Researcher: The target is a DUF4237 domain-containing protein: MIFFVLMSKYDDIPSWACSDVIDFNSAENVNEILKQNGYTNPPYKPGTNVTTIELTENTTFVRVYDGEISGKYGGWIMNYNEIKELSPIEIKNRFALQNVPKYICDVKLPKGSRIRFGIANGISEWGNGGGVQFDLMRQEIGEFYNERLLS

The starting minibinder is: SDEEVDRSREEAIEFLEERPLDSPDAQELMELLRDGSREEIRKQRDRAVDRIEARARAGSESEEEREIREELRRLVRRLDQAFDDPR

The predicted pose of the binder on its target:
Amino acid sequence: MIFFVLMSKYDDIPSWACSDVIDFNSAENVNEILKQNGYTNPPYKPGTNVTTIELTENTTFVRVYDGEISGKYGGWIMNYNEIKELSPIEIKNRFALQNVPKYICDVKLPKGSRIRFGIANGISEWGNGGGVQFDLMRQEIGEFYNERLLS
Amino acid sequence: SDEEVDRSREEAIEFLEERPLDSPDAQELMELLRDGSREEIRKQRDRAVDRIEARARAGSESEEEREIREELRRLVRRLDQAFDDPR
Repeated sequence: MIFFVLMSKYDDIPSWACSDVIDFNSAENVNEILKQNGYTNPPYKPGTNVTTIELTENTTFVRVYDGEISGKYGGWIMNYNEIKELSPIEIKNRFALQNVPKYICDVKLPKGSRIRFGIANGISEWGNGGGVQFDLMRQEIGEFYNERLLS
Repeated sequence: SDEEVDRSREEAIEFLEERPLDSPDAQELMELLRDGSREEIRKQRDRAVDRIEARARAGSESEEEREIREELRRLVRRLDQAFDDPR
């Protein structure tokens, strides 16, 4: 039982990100905190874990955005490998984005950065969710660069 | 929220007034923050910062100017968060 619980916790950590687990929380608890910060559409899928990690190496993520509602310097990022074979419409669906994204940029986070990740909640009319989303927890971190059209 | 947006606009305007960059792009951003509607600010703020950064890359920038530009970027990110920081 204890061994299975510990393995289950670590099975959720993305293998491509060199990191230490700092904390686990439920999507329900994190969504409630985010609702108090103005997120009327809860961003994490209920019934799933939300994990806070500390990066042990400099790590580059990507951010997609539409340039109308979502901008380049937003706080939600993802692993390029998850989306590299997806069309913009498929990315919109996987991450339940309000608009079809038009742009992508690189987001470099230094070793020691603390970020949170979990499963994107589906939002009616926007998308089914299910993608692995990382959030910067309103921290002013990361170097955003290499802006380009999302093909 | 609208109140958070207004507070973040005022903070960014005060910063630009106290630590001016000698840049037409920074002046355009200040005019946007002062005179723009919430929708205009939502749509144009990131582009304004990108133009400031692009001009800095094309020219010589002092250490003080870089620090001011980096703080301005942080202030604009607070404004993004006041707009409910969409995914």

Modeller: Every structure and binding outcome discussed here is computed rather than measured.

Researcher: What is the verdict on Q81A in the binder?

Modeller: Detrimental, by prediction, so the starting design remains the incumbent. Gln81, in helix 4, lies against target Arg138 and hydrogen-bonds to its backbone. Alanine has no polar side chain to do that, which may be why the variant has no reliable placement.

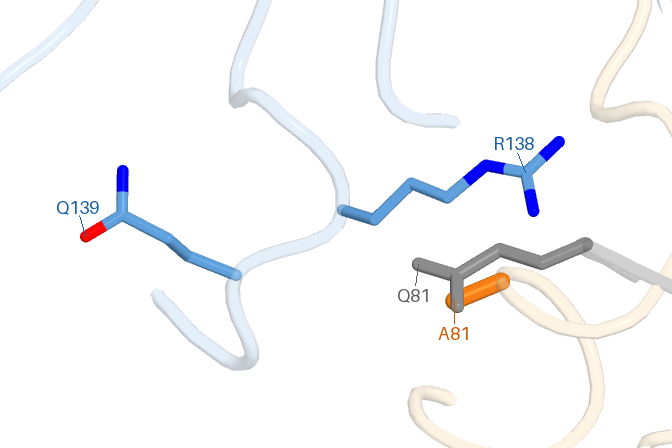
Q81A, with the old side chain gray, the new one orange, and target Arg138 and Gln139 blue. Each close-up shows one of several predicted models, with close polar atoms joined by dashes; the discussion ignores those that don't recur across predictions.

Researcher: What does R42Y do to binding?

Modeller: It weakens predicted binding and is dropped. Arg42, in helix 3, only grazes target Glu68 and Ile69, yet the tyrosine variant cannot be placed with confidence. Such light contacts leave the result unexplained.

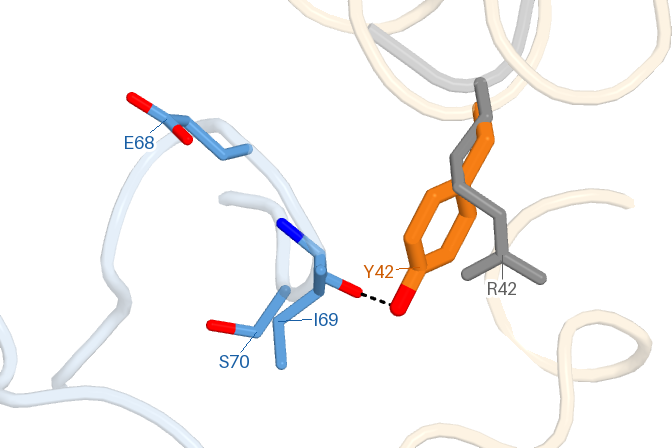
R42Y beside target Glu68, Ile69 and Ser70.

Researcher: If the D85I variant were made, would it lose grip?

Modeller: Yes, its grip is expected to loosen, so Asp85 stays. This residue in the binder's tail hydrogen-bonds to the backbone of target Gly75 and, through its own backbone, to target Tyr39 and Trp76. With isoleucine the pose is uncertain; a branched, nonpolar side chain may disturb that network.

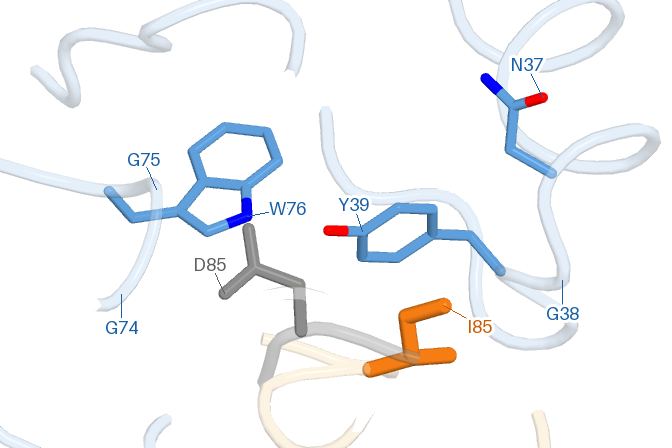
D85I with target Tyr39, Gly75 and Trp76.

Researcher: And the verdict on D46R?

Modeller: Strongly beneficial in the prediction, making this the incumbent. In helix 3, Asp46 contacts target Tyr73 and hydrogen-bonds to the backbone of target Lys72. Arg46 instead rests against target Gly67 and Tyr103 and forms a salt bridge with target Glu147, so a long, positive side chain appears to suit this patch.

The pose also shifts. Binder Ser1, Arg42 and Asp80 settle against target Gly38, Ile69 and Gly71, respectively. Binder Asp50 loses its bonds to target Lys72 and Tyr73, and binder Gln81 its hydrogen bond to target Arg138.

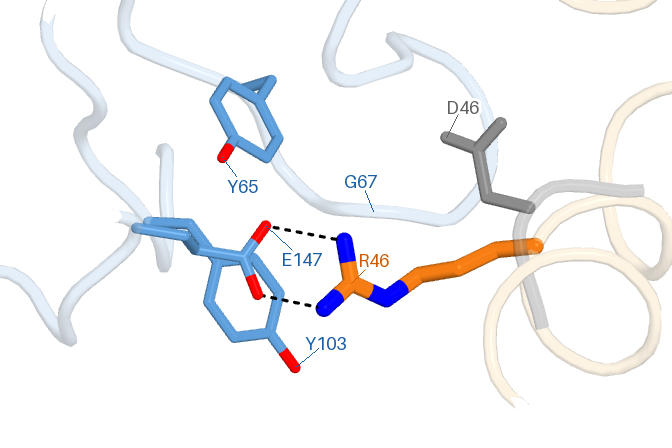
D46R, with the old binder laid onto the new pose, near target Tyr65, Gly67, Tyr103 and Glu147.

Researcher: What do R46K and R77K together do to binding?

Modeller: They strengthen predicted binding, and both enter the incumbent. Lys46 keeps arginine's contacts, including the salt bridge, and adds target Tyr65. In helix 4, Lys77 stays against target Tyr73, trades target Glu140 for Phe144, and hydrogen-bonds to the target backbone at Gly142 instead of Ile141. Lysine's flexible hydrocarbon stem may fit these aromatic surfaces, though neither substitution can be credited alone.

Binder Pro86 and Arg87 also gain backbone hydrogen bonds to target Trp76 and Arg63, while binder Asp50 comes near the like-charged target Glu147.

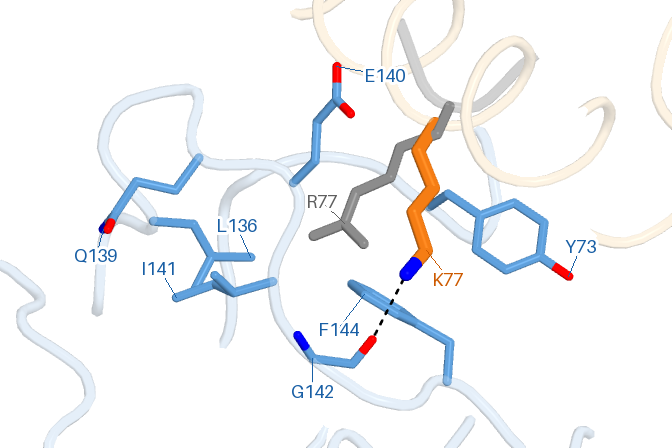
R77K among target Tyr73, Glu140, Ile141, Gly142 and Phe144.

Researcher: Would a variant with K77R and P86Y lose grip?

Modeller: Yes, its modelled grip loosens greatly, and the incumbent stands. Arg77 keeps lysine's partners and adds target Glu140 and Ile141. In the tail, Pro86 nestles against target Tyr39, Pro43 and Ile123, its backbone bonded to target Trp76, whereas Tyr86 merely brushes target Trp126. That loss is a plausible cause, but this pair cannot establish it.

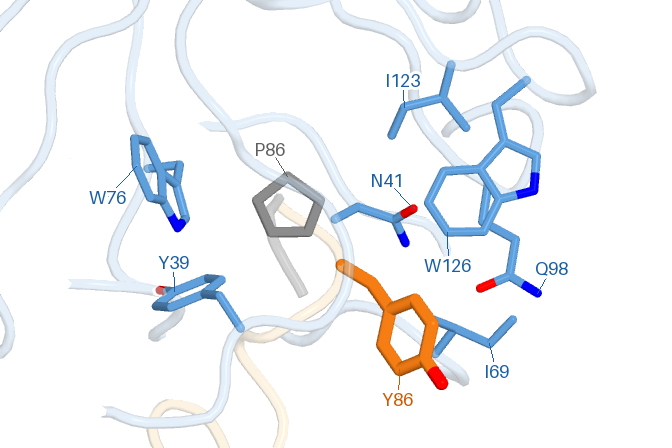
P86Y with target Tyr39, Trp76, Ile123 and Trp126.

Researcher: What is the verdict on P86Y alone?

Modeller: Severely detrimental to predicted binding, so proline stays. Tyr86 hydrogen-bonds to target Thr40 and meets target Asn41 and Trp126, but gives up proline's contacts. Binder Asp84 also loses its packing against target Tyr39 and Trp76. Proline's compact, rigid ring probably helps shape the tail to this surface.

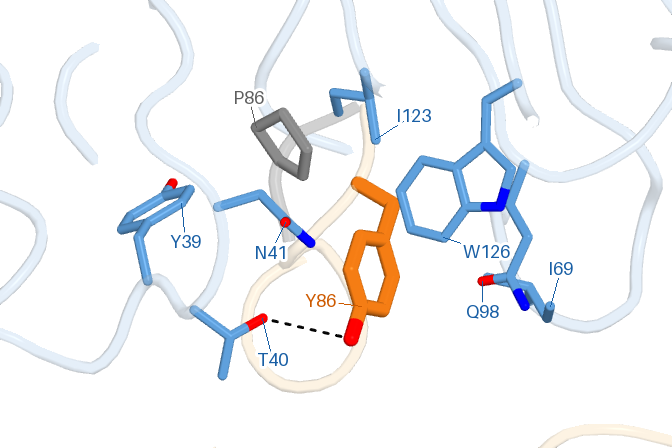
P86Y near target Thr40, Asn41 and Trp126.

Researcher: What do F83M and D85T do to binding?

Modeller: They weaken it sharply in the prediction, and neither is kept. Position 83, in helix 4, skims target Ile69 with either side chain. In the incumbent, Asp85 lies against target Tyr39 and Thr40 and hydrogen-bonds with target Thr40 and Asn41; Thr85 makes only glancing contacts. That suggests D85T matters more, without isolating it.

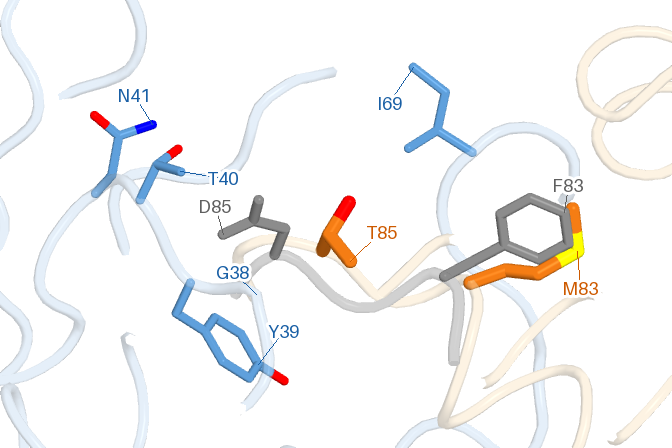
D85T and F83M with target Tyr39, Thr40, Asn41 and Ile69.

Researcher: If a variant with K46D and P86Y were made, would it lose grip?

Modeller: Yes, a far looser grip is predicted, so it is set aside. No dependable pose emerges. Aspartate puts a negative charge where Lys46 pairs with target Glu147, which could be repulsive, but P86Y is already very damaging alone.

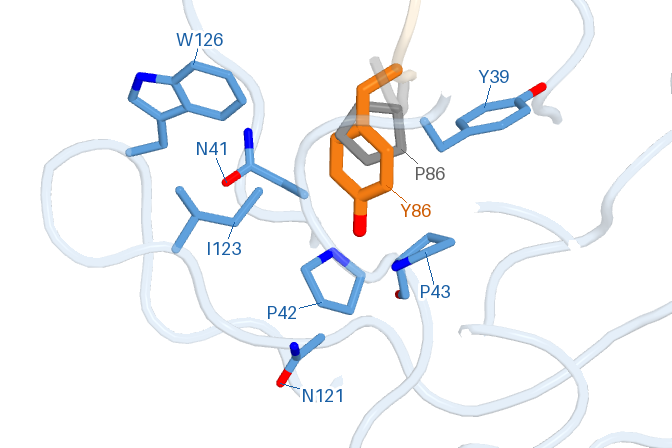
P86Y beside target Tyr39, Pro43, Ile123 and Trp126.

Researcher: What is the verdict on V49A with K77R?

Modeller: Heavily detrimental, as computed, and the incumbent holds. Position 49, in helix 3, has no lasting target contact either way. Arg77 again adds target Glu140 and Ile141, but binder Gln81 loses its packing against target Gly75 and Arg138, and binder Asp84 against target Tyr39. Either substitution might subtly reposition the helices.

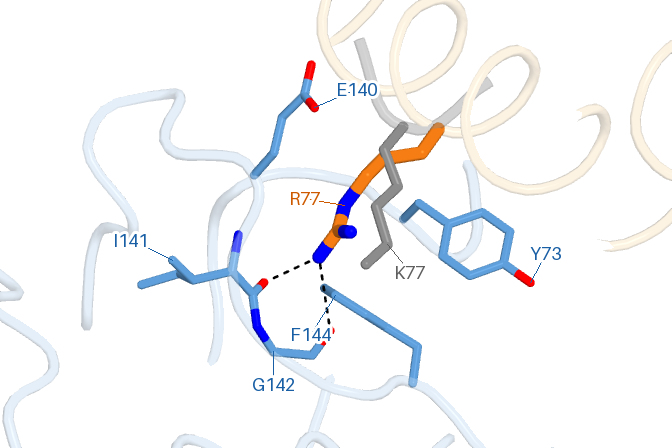
K77R with target Tyr73, Glu140, Ile141, Gly142 and Phe144.

Researcher: What do A12T and P86Y do to binding?

Modeller: They greatly weaken modelled binding and are discarded. Position 12, in helix 1, makes no persistent target contact before or after. Tyr86 exchanges proline's partners for target Thr40 and Asn41, and binder Asp84 and Asp85 lose their packing against target Tyr39. This resembles P86Y alone.

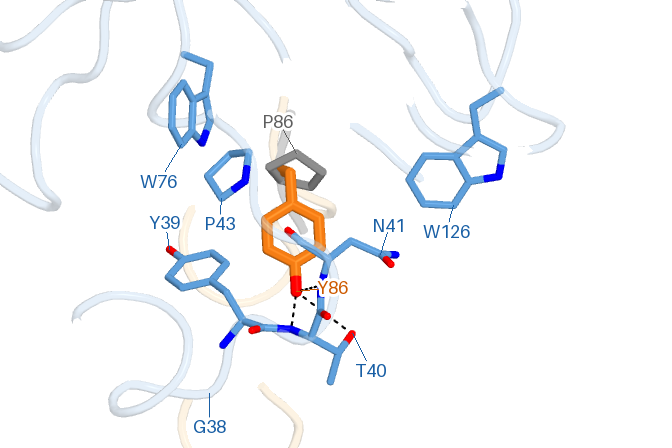
P86Y among target Tyr39, Thr40, Asn41 and Trp76.

Researcher: Would the R87W variant lose grip?

Modeller: Yes, its grip is expected to loosen greatly, so Arg87 remains. This terminal residue hydrogen-bonds to target Gln133 and the backbones of target Pro43, Phe95 and Asn121, while lying against target Trp76, Phe95 and Leu97. Tryptophan only rests against target Pro43 and Trp76. Its ring apparently cannot replace arginine's spread of hydrogen-bond donors.

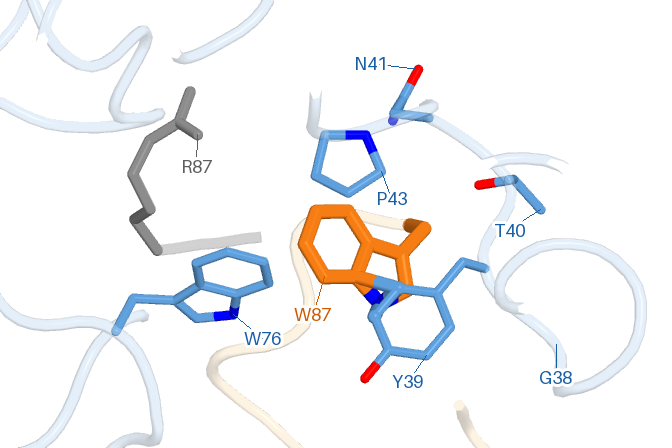
R87W, with the old binder laid onto the new pose, near target Tyr39, Pro43 and Trp76.

Researcher: And the verdict on P20Q?

Modeller: Detrimental in the prediction, and it is not carried forward. Neither residue at this loop position steadily touches the target, although binder Asp84 loses target Tyr39 and binder Arg87 its bond to target Arg63. The contacts do not explain this indirect effect.

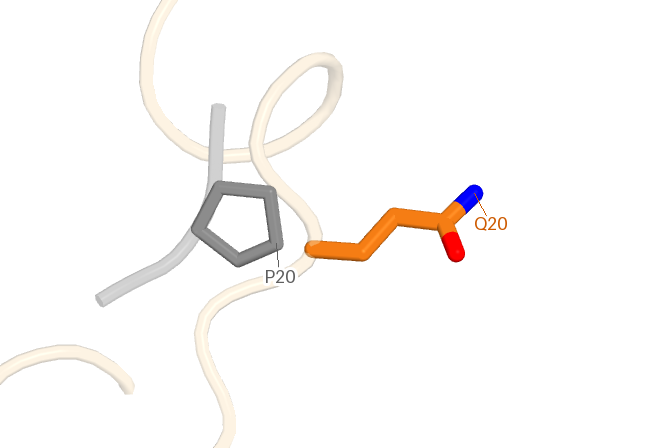
P20Q, with the old binder laid onto the new pose and no target residue close enough to draw.

Researcher: What does E53H do to binding?

Modeller: It sharply weakens predicted binding, leaving the incumbent unchanged. Glu53, in helix 3, only brushes target Tyr73, and the histidine variant has no trustworthy pose. So faint a contact does not account for so large a loss.

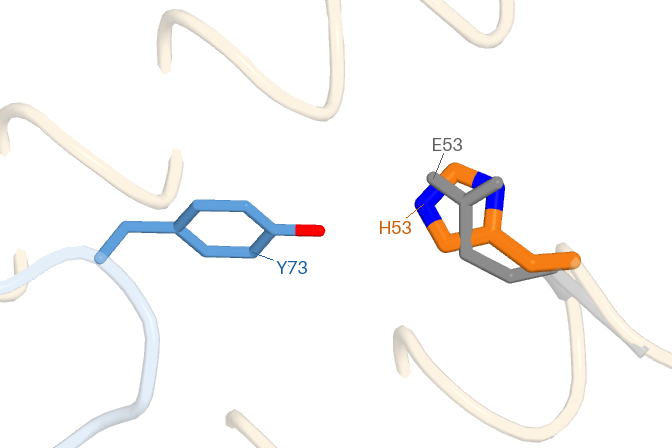
E53H, with the variant laid onto the earlier design's pose, beside target Tyr73.

Researcher: If the D85E variant were made, would it lose grip?

Modeller: Yes, its computed grip is much looser, so aspartate is retained. Of Asp85's network with target Tyr39, Thr40 and Asn41, glutamate keeps only a hydrogen bond to Thr40. Binder Asp84 also loses its packing against target Tyr39 and Trp76. The charge is unchanged, so the extra length is the likely problem.

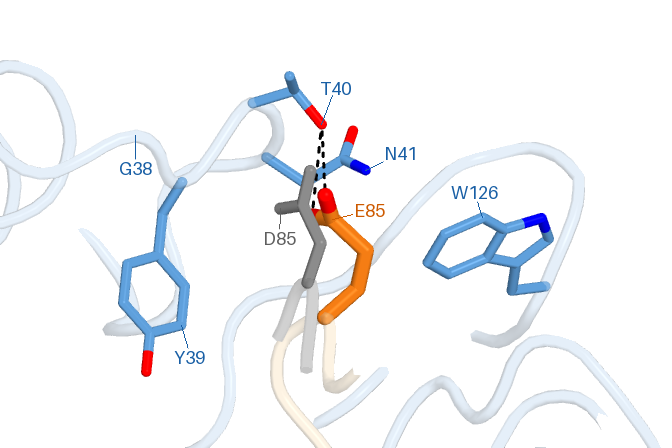
D85E with target Tyr39, Thr40 and Asn41.

Researcher: What is the verdict on K77R with D80M?

Modeller: Strongly detrimental, by prediction, and neither is adopted. Asp80, in helix 4, sits against target Gly71 and Tyr73 and hydrogen-bonds to the target backbone at Lys72 and Tyr73. Methionine is poorly suited to such bonds, but the variant's placement is uncertain, and replacing Lys77 may also contribute.

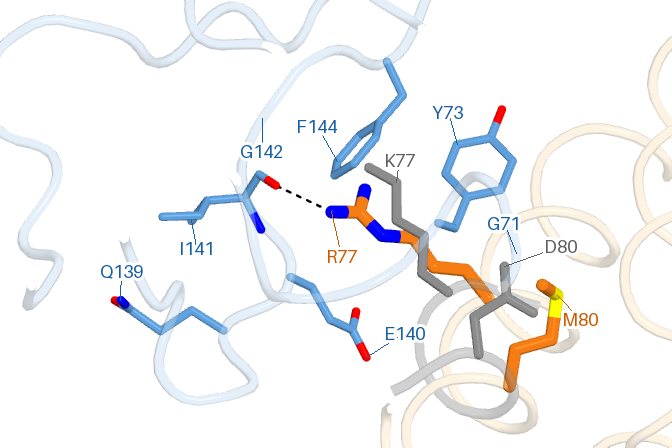
K77R and D80M near target Gly71, Tyr73, Gly142 and Phe144.

Researcher: Which design is best overall?

Modeller: The one carrying D46K and R77K relative to the start, with far stronger predicted binding: SDEEVDRSREEAIEFLEERPLDSPDAQELMELLRDGSREEIRKQRKRAVDRIEARARAGSESEEEREIREELRRLVKRLDQAFDDPR

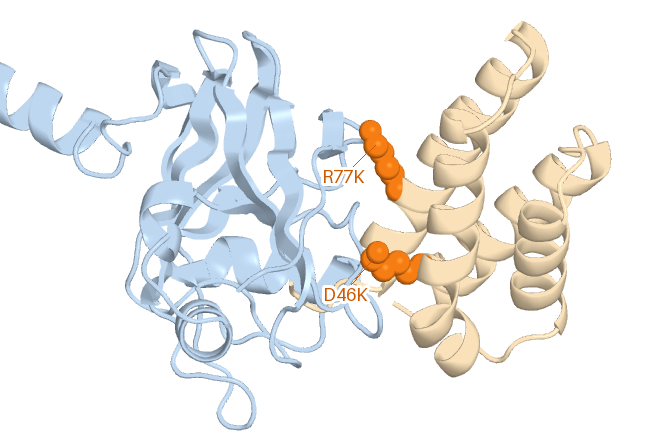
The final complex, with the target pale blue, the binder pale orange, and the D46K and R77K side chains as orange spheres.

Researcher: What does this target want from a binder?

Modeller: The predictions favor a long, positive side chain at binder position 46, reaching target Glu147 beside Tyr103. Lysine there does best in combination with Lys77, which lies against target Tyr73 and Phe144. Polar Asp80 and Gln81 on the binder engage the backbone of target loops.

In the binder's tail, Asp84 pairs with target Arg63, and the predictions favor short Asp85 for target Thr40 and Asn41, compact Pro86 for target Tyr39, Pro43 and Ile123, and Arg87 for hydrogen bonding beside target Trp76. They disfavor aspartate at 46, a longer or branched side chain at 85, and bulky aromatics at 86 or 87. They also favor keeping binder Pro20, Arg42 and Glu53, since little target contact does not guarantee that a position tolerates substitution.